Interviewer: The target is a DUF503 domain-containing protein: MKPDAALGVLLVELHFPGSRSLKDKRQPLASLRDVVQRRFRASFSEVGHHDRWQRSLVLVAIAAPSSTQAGERLEEIERYLHGREYEVSRTVLRTVDTLESLWDIDCFA

The starting nanobody, numbered sequentially along its chain, is: EVQLVESGGGVVQPGGSLRLSCAASGFTISNRILYWYRQAAGIERELIASIARDGSALYVDSVKGRFTISRDNSENTMYLQMNSLRAEDTGLYYCATYVDIDGNRQRVWGQGTLVTVSS

Predicted structure:
């Protein structure tokens, strides 16, 4: 019997049009990290564009009991990102509930 | 087959109004967040409005107060009422939502409907 489990990821490219230094994007990123972690109870990591004044690539991830739940939570986060002091350039949302290869160990039988 | 079809685009003068429709087939829009994007020539698609499962709407600043997103779950259709149109509103308008295909959530798009605002 396989467990109900899903992984969800949201990869987001952010644009900070008023930023003139790496320091200028630090506070908006810290604020976003806090909201993602505390309000949405999701993992947050900056994964790219570390050296760009006006860009960041962030990864948000969750584990959930279903692909539907993972997707719904990630969509709420994606929706929150719009209308902020930064702009959302691109997003990729993926959920995967085909983890059967990880559960195909008969030690639970 | 999962499909979104936009309609209602056209040519309109500044200050005019249009109502766009987005009809879904192959799935129901109930319990889904629904999105309107637009794309001006040479620019990536931008989100302009979304409507949550409970009917609450979000808008980007450039359309707030002028556009109204709505949904009719019984007709499996979403709408965008666009008032006080401006030249910068010209572009292709796409509806989108996420669907679950083979256990994976994926974004689906319509083909787009063209809105042209010109005098």
């Amino acid at each position: 019997m396989k467990p109900d489990a899903a992984l969800g990821v949201l990869l987001v490219e952010l644009h900070f049009p008023g930023s003139r230094s790496l320091k200028d994007k630090r506070q908006p990123l810290a604020s976003l990290r806090d909201v993602v972690q505390r309000r949405f109870r999701a993992s947050f990591s900056e994964v790219g564009h570390h050296d760009r004044w006006q860009r960041s690539l962030v990864l948000v991830a969750i584990a959930a009991p279903s692909s539907t739940q993972a997707g719904e939570r990630l969509e709420e986060i994606e929706r929150y990102l719009h209308g902020r002091e930064y702009e959302v350039s691109r997003t990729v949302l993926r959920t995967v509930d085909t983890l059967e290869s990880l559960w195909d160990i008969d030690c639970f039988a | 087959e999962v499909q979104l079809v936009e309609s209602g685009g056209g040519v309109v003068q500044p200050g005019g109004s249009l109502r766009l429709s987005c009809a879904a087939s192959g799935f129901t829009i109930s319990n889904r967040i629904l999105y309107w994007y637009r794309q001006a020539a040479g620019i990536e698609r931008e989100l302009i409005a979304s409507i949550a499962r409970d009917g609450s709407a979000l808008y980007v600043d450039s359309v707030k107060g002028r556009f109204t997103i709505s949904r009719d779950n019984s007709e499996n259709t979403m709408y965008l009422q666009m008032n006080s149109l401006r030249a910068e509103d010209t572009g292709l308008y796409y509806c989108a939502t996420y669907v679950d295909i083979d256990g994976n959530r994926q974004r689906v798009w319509g083909q787009g409907t063209l809105v042209t605002v010109s005098s």

Designer: All structures and binding outcomes here are computed predictions, not laboratory measurements.

Interviewer: The first round is S50Q in the binder's CDR2, where serine hydrogen-bonds to target R79. What happens?

Designer: A large predicted loss, so the start remains the current lead. The model cannot place the binder reliably. Glutamine may be too long for the space beside R79.

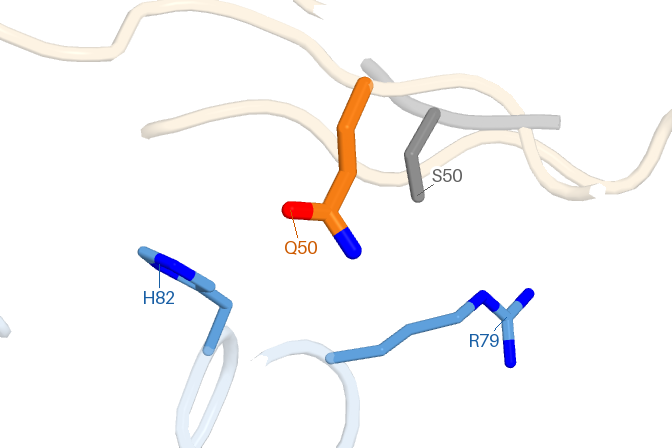
S50Q near target R79 and H82, with the old side chain gray, the new one orange and target residues blue. Throughout, dashed lines are the polar contacts of just the one model drawn; the text counts only contacts that most of the models share.

Interviewer: What about I33D in CDR1? Isoleucine rests against target E75 and R79.

Designer: It is predicted to bind worse, with no dependable pose. Aspartate probably sacrifices nonpolar contact while bringing negative charge toward an acidic helix.

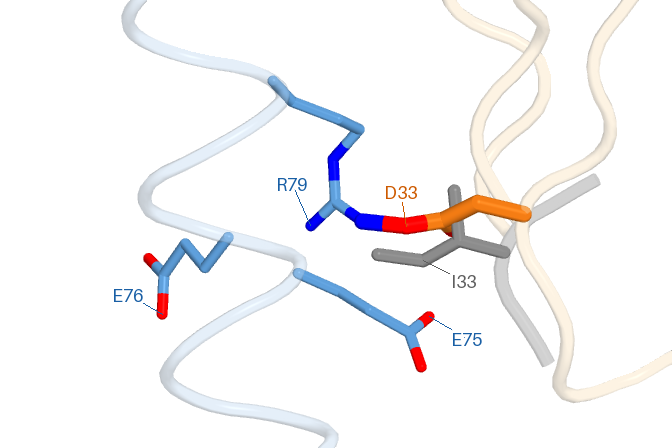
I33D beside target E75, E76 and R79.

Interviewer: Next come R53G and N104D. Binder R53 forms a salt bridge with target E76, and N104 in CDR3 touches target T95 and V96.

Designer: The prediction hardly moves. Glycine makes no lasting contact, while aspartate pairs with target R94 and hydrogen-bonds to T95's backbone. The effects could be small or could cancel. Neither mutation is kept.

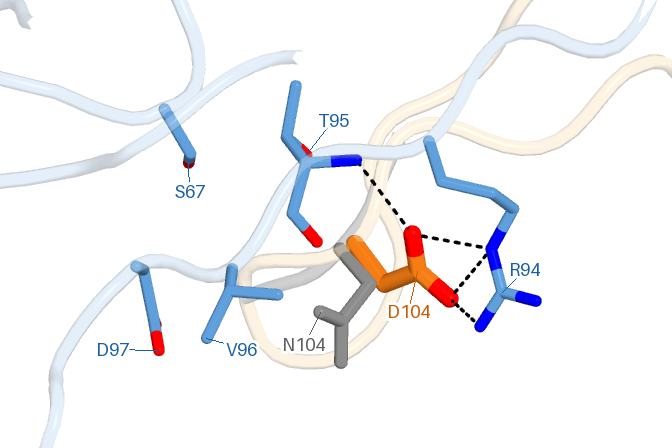
N104D with target R94, T95 and V96.

Interviewer: And R105Y in CDR3? Arginine lies against target G71, L93 and T95, salt-bridges to E75, and bonds to T95 through its backbone.

Designer: A large predicted gain makes this the current lead. Tyrosine retains that packing and backbone bond, hydrogen-bonds to E75, and adds packing against target T68, E72 and E75. Binder D100 gains hydrogen bonds to target S67 and T68, and binder Y35 settles against E75, although binder E44 and N104 lose contact with R90 and T95 respectively. The ring seems to fill the space between helix and strand better than a flexible chain.

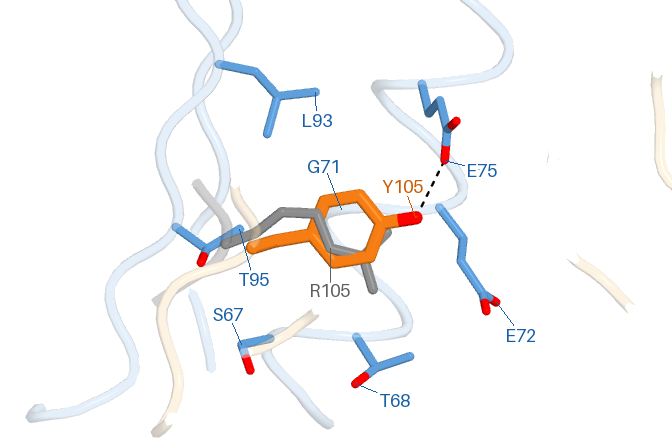
R105Y among target T68, G71, E72, E75, L93 and T95.

Interviewer: How does L58Q fare? This CDR2 leucine leans on target R79.

Designer: Predicted binding is about level, and leucine stays. Glutamine leans on R79 too, suggesting that this contact tolerates a polar side chain.

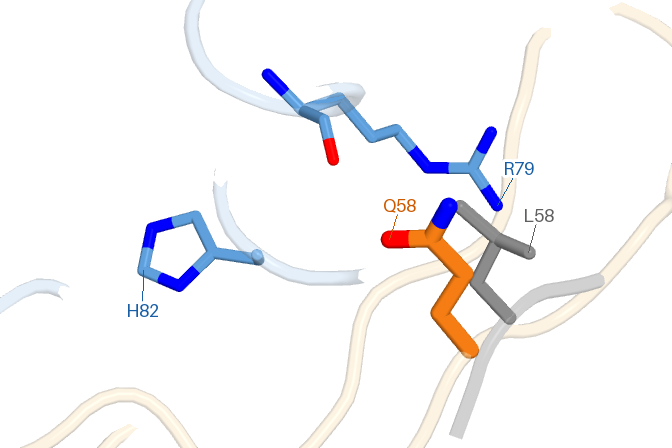
L58Q near target R79 and H82.

Interviewer: What of R53N, at the arginine paired with target E76?

Designer: The model sees essentially no change, so the current lead stands. Asparagine has no stable partner, and binder Y105 loses its packing against target E75. Together with the R53G round, this suggests the salt bridge is dispensable.

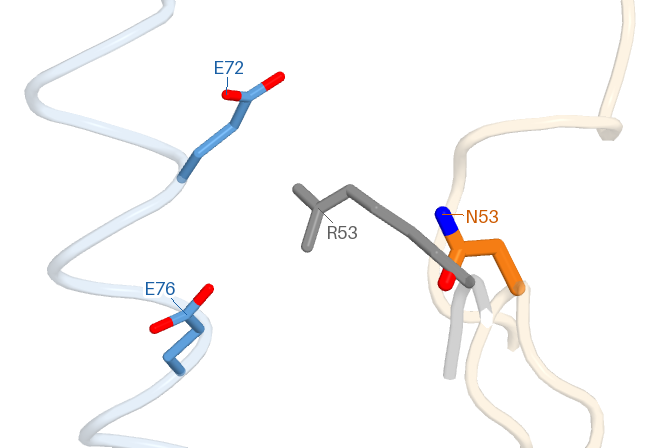
R53N with target E72 and E76.

Interviewer: Now I33Y with Y105K. Binder I33 touches target E75 and R79, while Y105 spans the helix and strand.

Designer: The pair is far less likely to bind, by the model. Y33 keeps those neighbors and hydrogen-bonds to target E76, but lysine reaches only target G71 and L93, and binder D100 loses its bonds to S67 and the T68 backbone. That points toward position 105, though neither mutation is isolated.

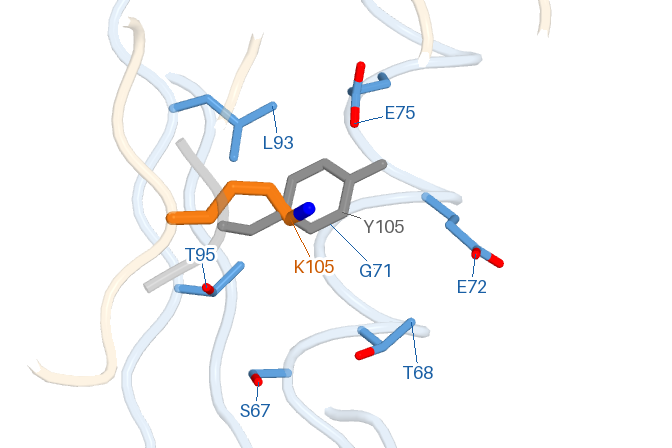
Y105K near target G71, E75, L93 and T95.

Interviewer: And I33Y with Y105L, starting from those same contacts?

Designer: This is predicted to bind far worse. Y33 again bonds to target E76. Leucine touches target G71 and T95 and keeps backbone bonding, but cannot hydrogen-bond to E75, and the same D100 bonds disappear. Nonpolar bulk alone may be insufficient, although I33Y could contribute to both losses.

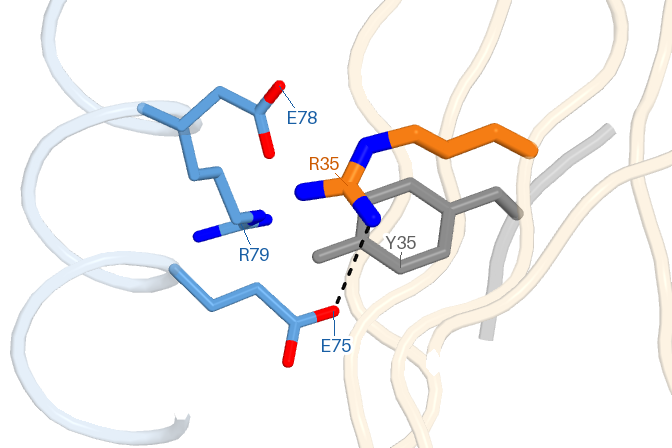
Y105L near target G71, E75 and T95.

Interviewer: Next are Y35R and S56Y. In CDR1, Y35 touches and hydrogen-bonds to target E75; in CDR2, the S56 backbone bonds to target R79.

Designer: The predicted loss is large, and there is no trustworthy pose to explain it. Arginine might seem suited to glutamate, but it lacks the ring's shape, and tyrosine at 56 might crowd its surroundings.

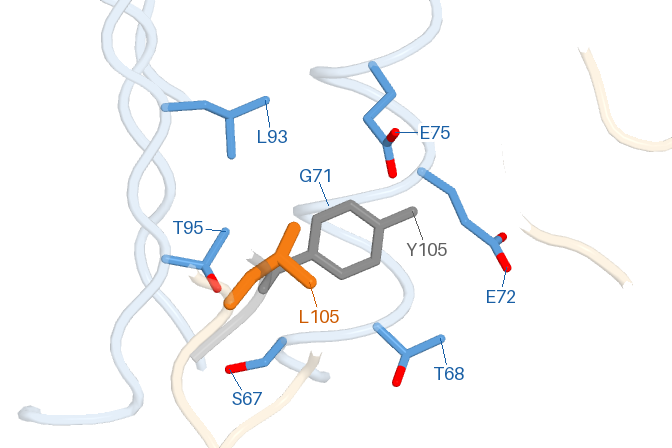
Y35R with target E75, E78 and R79.

Interviewer: What about R53H with Y105R? The binder's arginine pairs with target E76, and its tyrosine covers the patch around G71 and E75.

Designer: Binding is predicted to be far worse. Histidine finds no steady partner. R105 restores the E75 salt bridge, yet binder D100 lets go of target S67 and T68. Since position 53 tolerates other substitutions and R105Y alone gives a large gain, reversing it is the likely cause.

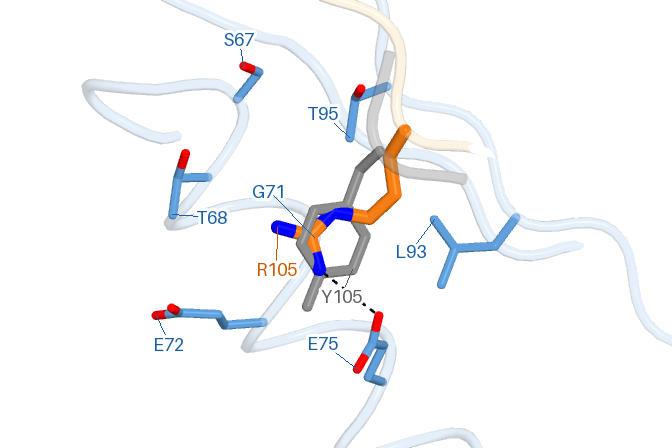
Y105R among target S67, T68, G71, E75 and L93.

Interviewer: Then Y35F and G103S? Binder Y35 hydrogen-bonds to target E75, and the backbone of G103, in CDR3, to target T95.

Designer: Together they bring a large predicted loss. Phenylalanine, lacking the hydroxyl, only grazes target E75 and E78. Serine touches target D97 but gives up the T95 bond. Either missing hydrogen bond could matter.

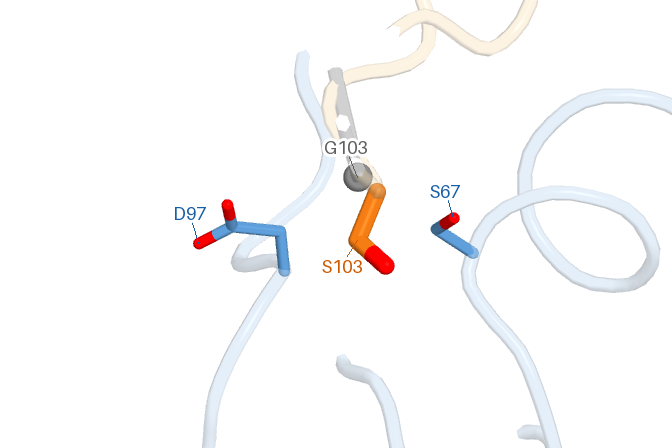
G103S, from the pairing with Y35F, near target S67 and D97.

Interviewer: Suppose G103S comes with S50P, at the serine bonded to target R79?

Designer: That is predicted to bind worse. S103 merely brushes target S67, T95 and D97. Proline touches R79 without a hydrogen bond, and binder I33, S56 and L58 all lose hold of that arginine. Proline may distort this cluster, but its effect cannot be separated from that of G103S.

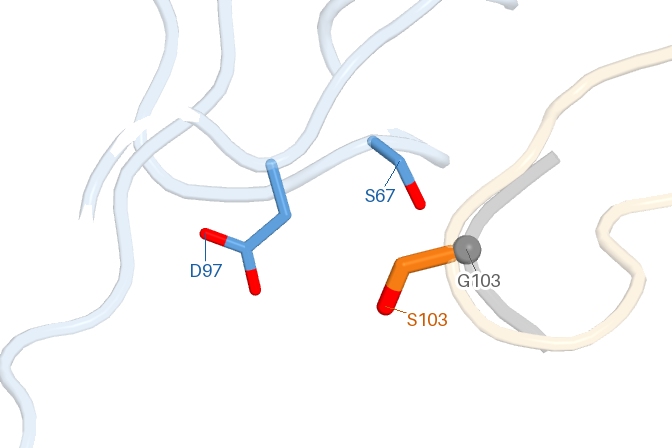
G103S, from the pairing with S50P, near target S67 and D97.

Interviewer: How about L58W with Y105H? Leucine contacts target R79, and tyrosine reaches from target T68 and E72 across to T95.

Designer: By the model, this is much less likely to bind, so the current lead still carries only R105Y. Tryptophan shifts to target H82. Histidine keeps the E75 and T95 hydrogen bonds but covers less of the helix, and binder D100 loses target S67. The smaller ring, the lost R79 contact or both may be responsible.

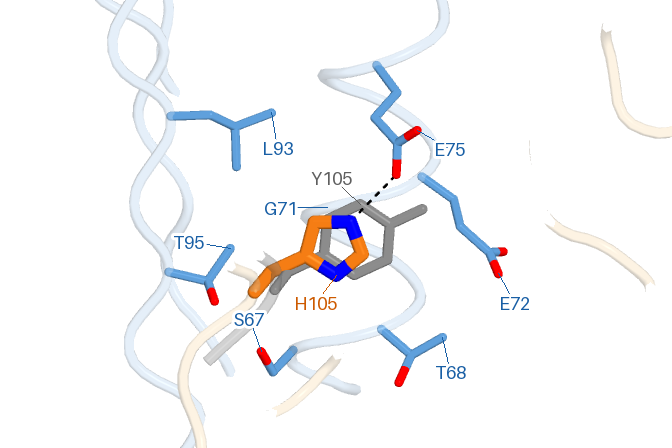
Y105H among target T68, G71, E72, E75 and T95.

Interviewer: Now A52G and A57L in CDR2, where both alanines only skim target R79.

Designer: A predicted gain, and both mutations join the current lead. The new residues still scarcely reach R79, so their own contacts don't explain it. However, binder S50 now nestles against R79, S56 adds a hydrogen bond to it, and L58 reaches target H82. Perhaps the loop seats better, though neither mutation can take individual credit.

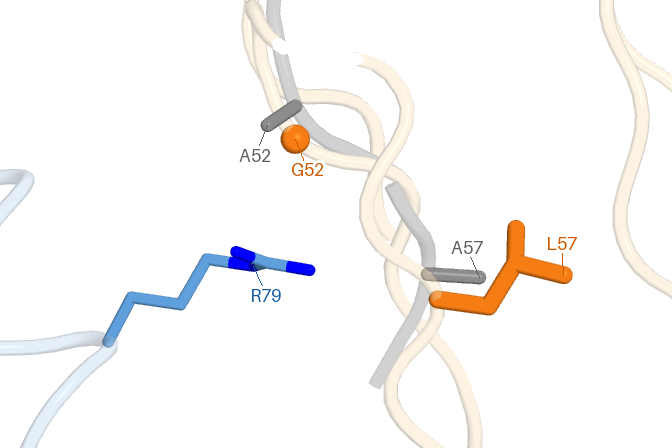
A52G and A57L beside target R79.

Interviewer: What does G52Y do, given glycine's faint contact with target R79?

Designer: It is predicted to bind far worse, and glycine stays. Tyrosine presses on R79, while binder I33 loses its contact there and S50 its hydrogen bond. Binder R53 and D54 gain salt bridges to target E72 and R79 respectively, but binder E44 approaches the like-charged target E13. The ring probably pushes the interface out of position.

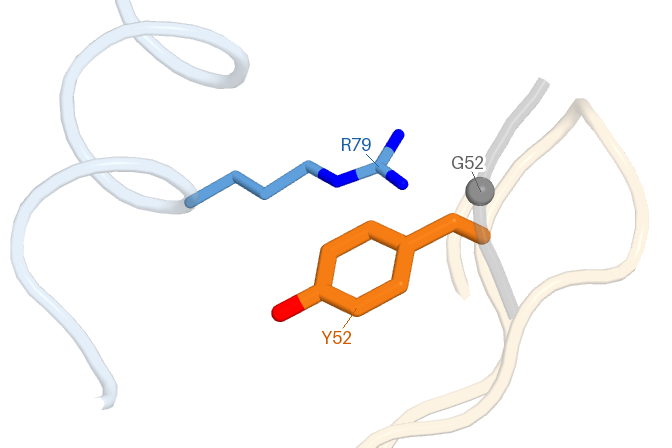
G52Y beside target R79.

Interviewer: And G103F with Y105K? Both original residues bond to target T95 through their backbones, and tyrosine also lies along the helix.

Designer: The model gives a large loss, and neither is kept. Phenylalanine retains its backbone bond and touches target D97. Lysine again contacts only target G71 and L93, and binder D100 loses bonds to S67 and T68. Losing tyrosine is the likelier cause, though G103F is never seen alone.

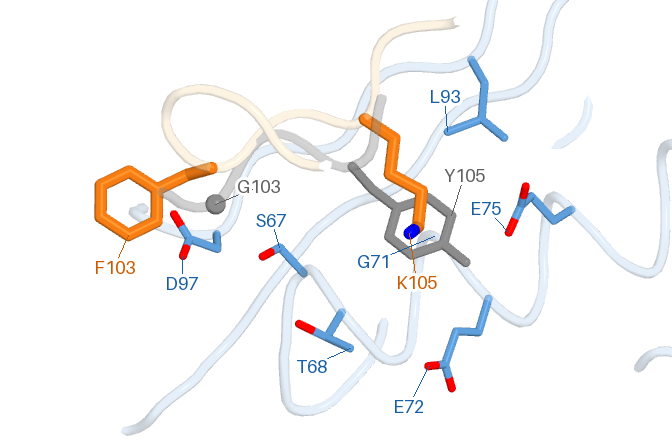
Y105K and G103F with target G71, E75, L93 and D97.

Interviewer: Which design ranks highest overall?

Designer: The one carrying A52G, A57L and R105Y, which has a confidently modelled interface and is predicted to bind far better than the start: EVQLVESGGGVVQPGGSLRLSCAASGFTISNRILYWYRQAAGIERELIASIGRDGSLLYVDSVKGRFTISRDNSENTMYLQMNSLRAEDTGLYYCATYVDIDGNYQRVWGQGTLVTVSS

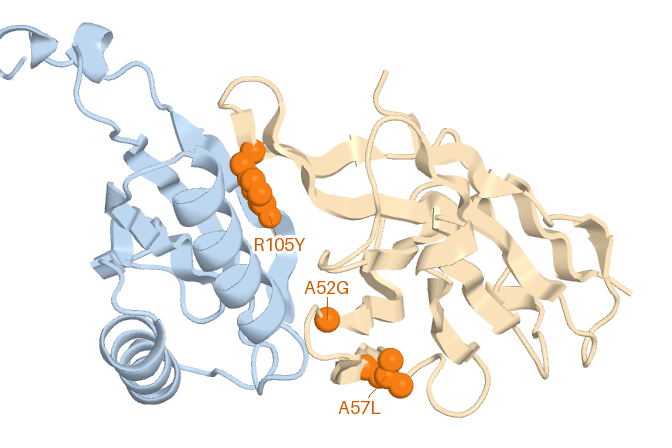
The final complex, with the target pale blue, the binder pale orange and side chains that differ from the start as orange spheres.

Interviewer: So what does this target want from a binder?

Designer: The predictions most clearly favor tyrosine at binder position 105, covering the target's helix and strand while hydrogen-bonding to E75. Nearby, binder D100 bonds to target S67 and T68, and the G103 backbone to T95. Along the helix, they favor nonpolar I33 and probably the hydroxyl of Y35. Binder Y98 and R107 hold target E78, and L47 meets target H82, though these three are never varied.

Around target R79, the model prefers a small hydrogen-bonding serine at binder position 50, and glycine at 52 together with leucine at 57. Positions 53 and 58 tolerate asparagine and glutamine respectively. The predictions argue against bulk at 50 or 52, negative charge at 33, and trading the tyrosine at 105 for a positive charge simply because the target's helix is acidic.